# Antibody Fv substitutions at the PAP11 interface

The target was probable plastid-lipid-associated protein 11, chloroplastic (PAP11), from Arabidopsis thaliana.

Target sequence: CSIFANPAQRAKRKLLELISEEDRGLRTQKDPKKRDEIVNAIESMTVIGRSSITTDDSLSATWRLLWTTEKEQLFIIEKAGLFGTTAGDVLQVIDVNKRILNNVITFPPDGVFFVRSDIDIASPQRVNFRFNSAVLRGKNWELPLPPFGKGWFENVYMDGEIRVAKDIRGDYLIVDRAPYNWTESFV

Starting Fv, numbered sequentially along each chain: VH: QVQLQESGPGLVKPSQTLSLTCTVSGYTFTSYYIHWVRQAPGQGLEWMGWINPSGGSTSYNQKFKDRLTISKDTSKNQVVLTMTNMDPVDTATYYCARDSGYDLFYYGMDVWGHGTLVTVSS VL: DIVMTQTPLSLPVTPGEPASISCRASQSVSSYLAWYQQKPGQAPRLLIYDASNRATGIPPRFSGSGYGTDFTLTINNIESEDAAYYFCQQYDNWPYTFGEGTKVEIK

Predicted starting complex, target first:
Amino acid sequence: CSIFANPAQRAKRKLLELISEEDRGLRTQKDPKKRDEIVNAIESMTVIGRSSITTDDSLSATWRLLWTTEKEQLFIIEKAGLFGTTAGDVLQVIDVNKRILNNVITFPPDGVFFVRSDIDIASPQRVNFRFNSAVLRGKNWELPLPPFGKGWFENVYMDGEIRVAKDIRGDYLIVDRAPYNWTESFV
Amino acid sequence: QVQLQESGPGLVKPSQTLSLTCTVSGYTFTSYYIHWVRQAPGQGLEWMGWINPSGGSTSYNQKFKDRLTISKDTSKNQVVLTMTNMDPVDTATYYCARDSGYDLFYYGMDVWGHGTLVTVSS
Amino acid sequence: DIVMTQTPLSLPVTPGEPASISCRASQSVSSYLAWYQQKPGQAPRLLIYDASNRATGIPPRFSGSGYGTDFTLTINNIESEDAAYYFCQQYDNWPYTFGEGTKVEIK
């Protein structure tokens, strides 16, 4: 929009720089000072995003993990190597009109851990979710897993590129819009 | 055999800093959030905040925002509450409590410490 | 903050009879509600979470119900050891907040 980066763009750029070398959060788990620096940058984004509606149709997307504090996701990403694989893209696939959210951890070439959830819009920035099912899938096999959890998250900032959220447990999530669509093909 | 035990001073003078320690045993320290809750004499319960010991993230009741810090020492299985600028209205029994939640799901505070009375007076 | 209002504040009961305590939230908390019991000189004890699920080791005479803004703790077949304060607690949003408590006493 302008020749100069506006304050919102500067805050966004700072946040993205701070998280860029943190291995989606694995490095930050062991560095409280860096975590605090990132959380402070998230608070700047929260101020910028205050009063915006972050739960409209533009929330429907395939979102790709850039950074999180959520320990269960980070554990799965970290421990993939113990099973002879690495975690690929970590995704949230949201369709507001169908009221679904799918959490996906990919394990290339053929593996996926897939959690299906129902969602409902609780406020202009808050989404309630309830976990329905989980599946661990490989090339020629599939294992259903027991469901685990419900809660809410608030999208404190969202634009055409990124979304910044916090959840009921006080964890943070930063995601970007993936350049592809992921769909549930065989479930 | 899950146990939480609060320790710290029973008497603090106004304007001084309170430091309370919650020592846990009988479970994996980093697996569960720890909450601090206080109860003024003859009064109800007031949630102060929690810490996730796995990564050290915290959330605080806004009422205490500028005075309260919750921290951890994983090597000692301890959570520490620090509250500055104590006032007589802060006189209360302070509890630490284990959050029994799994993942994002909160199942209440299932294990509580004994509580420690902190009196703030001259 | 979400205000939790309990009624009654004092509840005299007769052993063997049922008792009910009401908890009302100032805004919807969905099912994110817990109930605690506190006897004099003791820490609170978790009874119910998620509005209706009994915590481990809690006798079946305790039950919870409700959704949204109105919740009820029911104690069937009151026993003398049930004399205590009872608190509801919402955990839908920060800060977590508690009701003022209901004193249940044997008459």

Every structure and binding outcome described here was predicted by computation rather than measured.

## CDR-H2 and CDR-H3

Variant 1 combined VH W50S and VH D103S and was predicted to bind as poorly as the starting design. A bulky ring in CDR-H2 and an acid in CDR-H3 each became a small polar group. Neither antibody could be placed reliably on PAP11, and the starting design remained the incumbent.

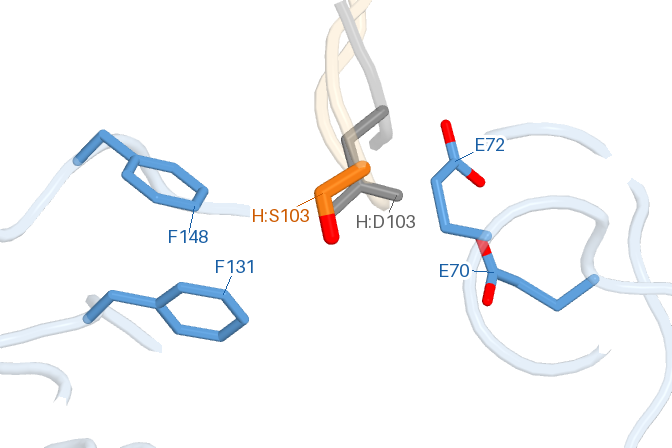
VH D103S, with the old side chain in gray, the new one in orange, and target E70, E72, F131 and F148 in blue. In every panel, a dashed line is a polar contact in that particular model; the text follows the consensus of the predictions, so the two can differ.

Variant 2 carried VH W50S, S57Y and D103W and was predicted to bind far more tightly. A defined complex emerged, with VH Y57 lying against target R35, V39, W67 and T69. VH W103 nestled among target E70, E72, Q73, I76, F113 and F148, and its backbone hydrogen-bonded to target E72 and R169.

VH S50 made no consistent contact and had also been present in variant 1. The gain therefore probably depended on one or both new rings, which suit surfaces mixing nonpolar groups with long polar side chains. Variant 2 became the incumbent, with all three substitutions carried forward.

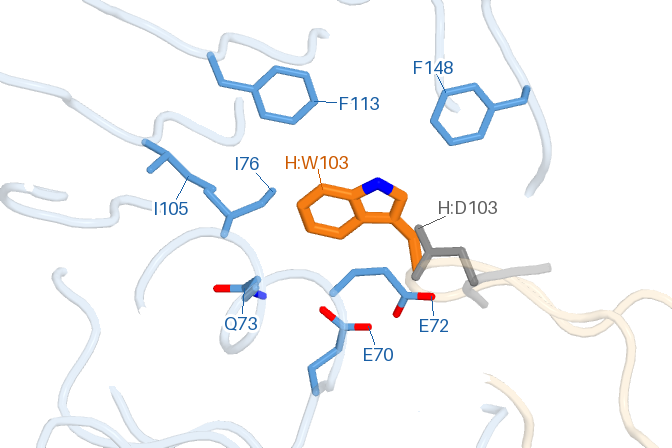
VH D103W with target E70, E72, Q73, I76, F113 and F148.

Variant 3, VH G101S, was expected to leave affinity about the same. The glycine had only grazed target R169, whereas serine hydrogen-bonded to it and, through its backbone, to target K71. Nearby packing shifted, and VH W103 lost its backbone bond to target R169, so gains and losses may have canceled. The incumbent was kept.

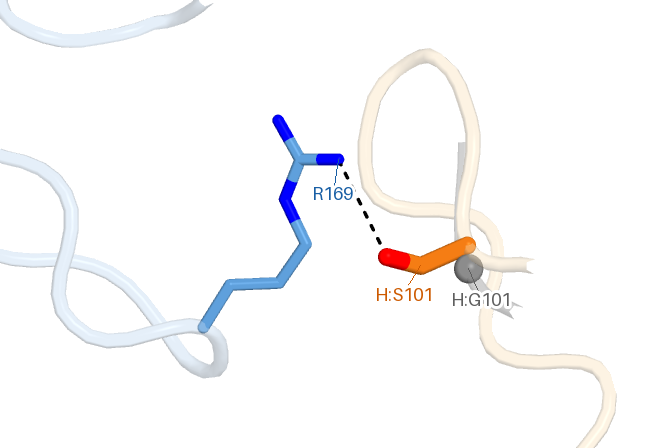
VH G101S beside target R169.

Variant 4, VH F105S, was computed to be roughly neutral. The phenylalanine had rested against target F129, F131, F148, G149 and K150, with a backbone bond to target R169. Serine instead hydrogen-bonded to the backbone of target K150, while VH G101 gained a backbone bond to target R169. These polar contacts may have compensated for the missing ring. The incumbent retained VH F105.

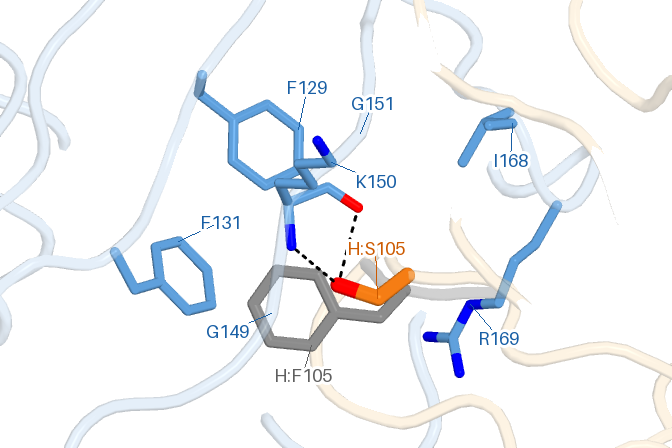
VH F105S with target F129, F131, G149, K150 and R169.

## CDR-H1 and the CDR3 loops

Variant 5 paired VH Y32H with VH Y102D and left predicted affinity essentially unchanged. Either residue at VH 32 only brushed target K71. The aspartate gave up the tyrosine's packing against target E72 and F148, and VH F105 lost its backbone bond to target R169, which suggested that these contacts contributed little. Neither substitution was adopted.

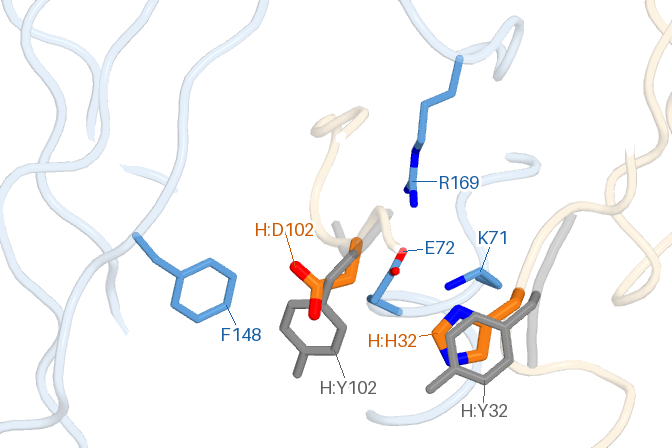
VH Y102D and Y32H with target K71, E72, F148 and R169.

Variant 6, VH S31D with VL D92N, was expected to reduce affinity sharply. In the incumbent, the backbone of VH S31 hydrogen-bonded to target K71, while VL D92 formed a salt bridge with target R126 and backbone bonds to target R126 and W152. Asparagine lacks the charge for that bridge, but the variant had no dependable binding geometry, so the cause could not be traced to either substitution. The incumbent stood.

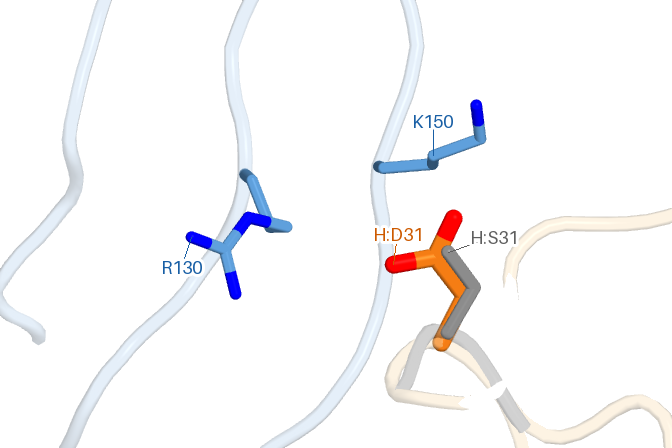
VH S31D with target R130 and K150, the old binder superimposed on the new pose.

## The heavy-chain loops and the light-chain flank

Variant 7 brought together VH W103Y, VH L104F and VL S31D and was computed to be slightly favorable. VH Y103 kept the packing and backbone bond with target E72 but shed the tryptophan's other contacts. VH F104 lay against target E70, Q73 and F129, where leucine had met target F129 and D167.

In CDR-L1, VL D31 turned a hydrogen bond with target K150 into a salt bridge, and VL Y32 settled against the same lysine. Charge pairing and the new ring were both plausible contributors, though neither was isolated. This variant became the incumbent.

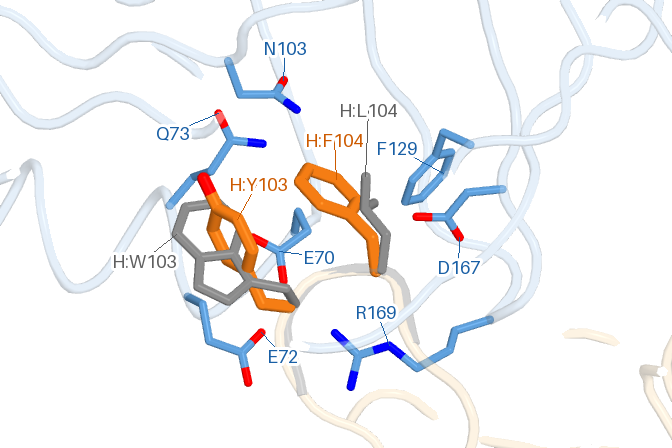
VH W103Y and L104F with target E70, E72, Q73, F129, D167 and R169.

Variant 8, with VH T30Q, G55E and Y107V, was predicted to bind far more weakly. It had no trustworthy placement on PAP11. Beforehand, VH T30 had only skimmed target K71, and VH Y107 target F148 and G149, while the backbone of VH G55 hydrogen-bonded to target R35. Glycine permits turns that other residues strain to adopt, so replacing it may have distorted CDR-H2, but the other substitutions could also have been responsible. All three were discarded.

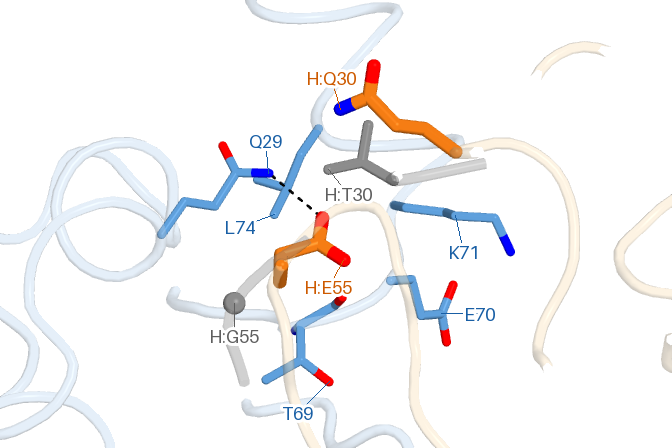
VH G55E and T30Q with target Q29, T69, E70, K71 and L74.

Variant 9 contained VH Y102S, VL S30D and VL D92N and was expected to enhance affinity slightly. VL D30 hydrogen-bonded to target N128, which serine had scarcely reached. VL N92 kept a backbone bond to target R126 and exchanged the salt bridge for a hydrogen bond, while VH S102 gave up packing against target E72.

The new bond may have outweighed those losses. The result also showed that VL D92N, part of variant 6, was tolerated in this setting. Variant 9 took over as the incumbent.

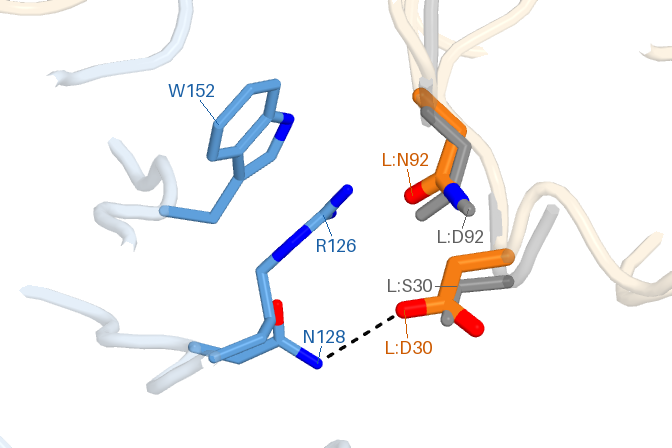
VL D92N and S30D with target R126, N128 and W152.

## The CDR-H3 tip and its surroundings

Variant 10, comprising VH S102R, F104L and Y107S, was computed to be unfavorable. The arginine remained as marginal as serine, forming no salt bridge with target E72. VH L104 kept target E70 but traded target Q73 and F129 for F131, and VH S107 lost the tyrosine's faint contact with target G149. The smaller side chains may have filled the site or supported the loop less well. The incumbent was unchanged.

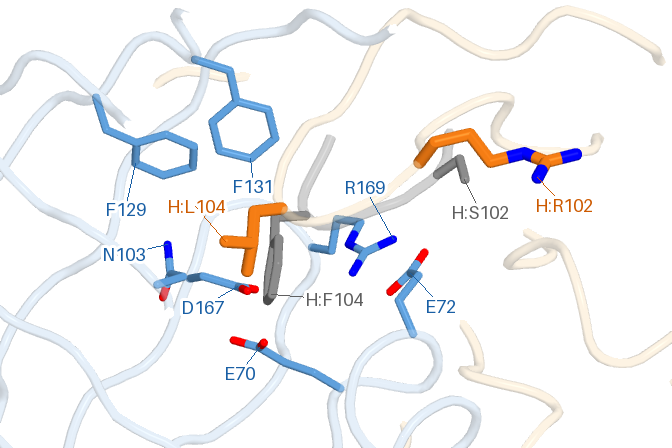
VH F104L and S102R with target E70, E72, F129, F131 and R169.

Variant 11, with VH S102H, F104L and Y107S, was predicted to bind slightly more weakly than the incumbent. Histidine reached target F148, VH L104 met target E70, F129 and F131, and VH Y103 gained target F131. VH S107 again had no stable partner. Only VH 102 differed from variant 10, so histidine appeared to suit this background better than arginine, perhaps through its ring packing. Nothing was carried forward.

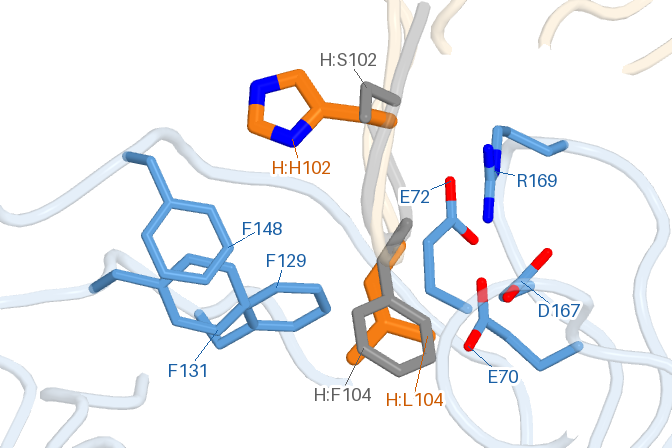
VH F104L and S102H with target E70, E72, F129, F131 and F148.

Variant 12 introduced VH S102D, Y103W and F104L, with no appreciable change in expected affinity. The aspartate stayed peripheral. Tryptophan preserved the contacts with target E72 and added target I76 and F148, while leucine touched target F131 in place of E70, Q73 and F129. A larger residue at one position may have offset a smaller one next door. The incumbent stayed.

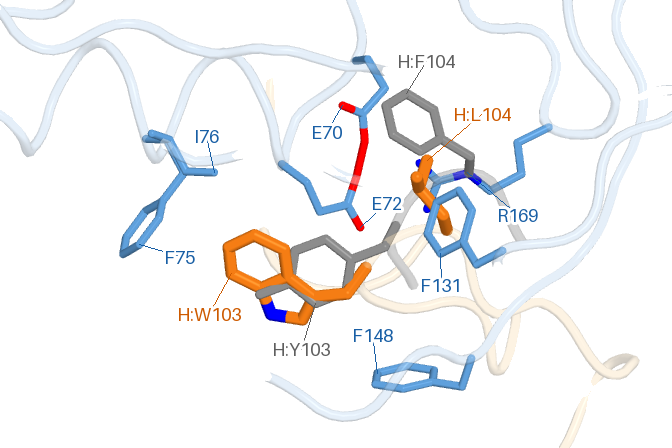
VH Y103W and F104L with target E70, E72, I76, F131 and F148.

Variant 13, VH S50M with VH Y103W, was predicted to bind about as tightly as the incumbent. Methionine leaned on target R169, where serine had lacked a partner. Tryptophan added packing with target I76 and a backbone bond to target R169, which also gained bonds from VH Y33 and G101, while VH F104 lost target Q73. The contacts did not explain why these additions brought no benefit, and the variant was set aside.

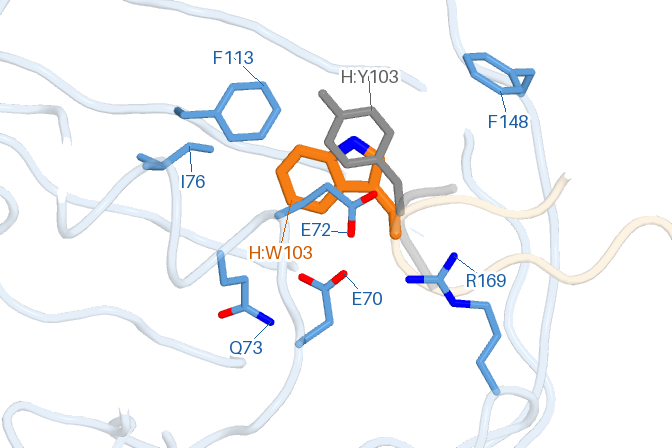
VH Y103W with target E72, Q73, I76, F148 and R169.

## CDR-L3 and CDR-H1

Variant 14, VL N92L, was expected to enhance affinity. The asparagine's bonds to target R126 gave way to a backbone bond from leucine to target W152, and neighboring VL N93 took up hydrogen bonding to target R126. Farther away, VL D50 gained a salt bridge with target K150, and VH Y103 met target F131. VL D30, VH F104 and VH Y106 lost their contacts with target N128, Q73 and I168, respectively.

The leucine side chain showed no packing of its own, so it probably acted by shifting how the Fv sat. This variant became the incumbent.

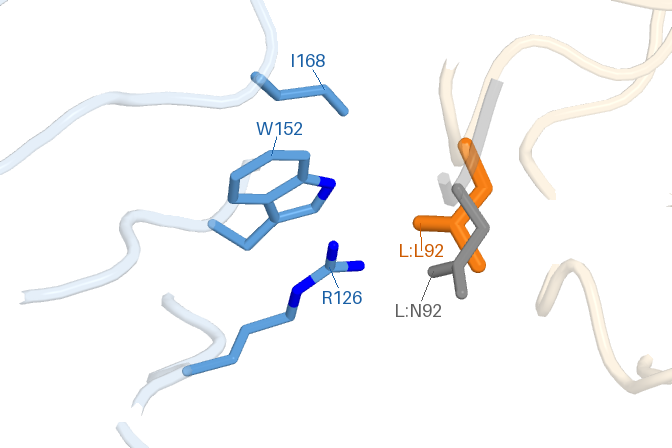
VL N92L with target R126, W152 and I168.

Variant 15, VH S31E, was computed to make little difference. Glutamate kept the backbone bond to target K71 without forming a salt bridge. Among the shifts elsewhere, VH F104 gained target P147 and VH F105 lost target F148. An acid was thus tolerated at VH 31, making charge there an unlikely sole explanation for variant 6. The incumbent was retained.

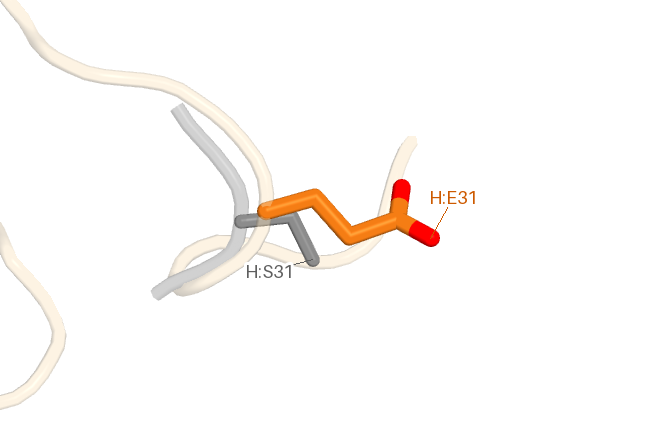
VH S31E, with no target residue near enough to be drawn.

## The whole interface

The best design overall was variant 14, predicted to bind far more tightly than the start, with a confidently modeled interface. Relative to the start, it carried VH W50S, S57Y, Y102S, D103Y and L104F, and VL S30D, S31D and D92L.

Final Fv: VH: QVQLQESGPGLVKPSQTLSLTCTVSGYTFTSYYIHWVRQAPGQGLEWMGSINPSGGYTSYNQKFKDRLTISKDTSKNQVVLTMTNMDPVDTATYYCARDSGSYFFYYGMDVWGHGTLVTVSS VL: DIVMTQTPLSLPVTPGEPASISCRASQSVDDYLAWYQQKPGQAPRLLIYDASNRATGIPPRFSGSGYGTDFTLTINNIESEDAAYYFCQQYLNWPYTFGEGTKVEIK

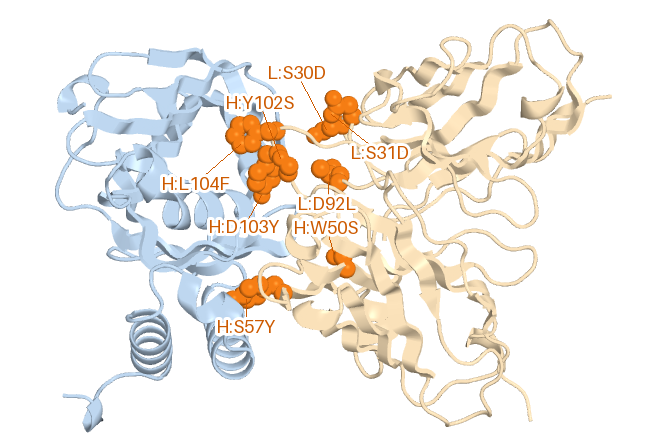
The final complex, with PAP11 in pale blue, the Fv in pale orange, and side chains that differ from the start as orange spheres.

The predictions favored an aromatic heavy-chain surface. The largest gain came with tyrosine at VH 57, against target R35, V39, W67 and T69, together with a ring at VH 103, where tyrosine and tryptophan both served. The exact CDR-H3 partners varied between models. In the final complex, VH Y103 lay against target F129, F131 and R169 and hydrogen-bonded to target D167, VH F104 met target V115 and F131, and VH F105 met target F148. VH Y33 and N52 supplied hydrogen bonds to target D171.

On the light chain, the favored arrangement placed acids at VL 31 and 50 around target K150, with VL Y32 alongside. Leucine was preferred to asparagine at VL 92, the only improvement isolated to a single substitution. VL W94, never varied, covered target W152, K166 and I168 through G170.

The predictions offered no reward for extra contacts around target R169, and little reason for a large residue at VH 102. They disfavored every combination that replaced VH Y107, most strongly the one that also changed VH T30 and G55, as well as the pairing of VH S31D with VL D92N. These cautions applied to the combinations, since none of those substitutions was tested alone.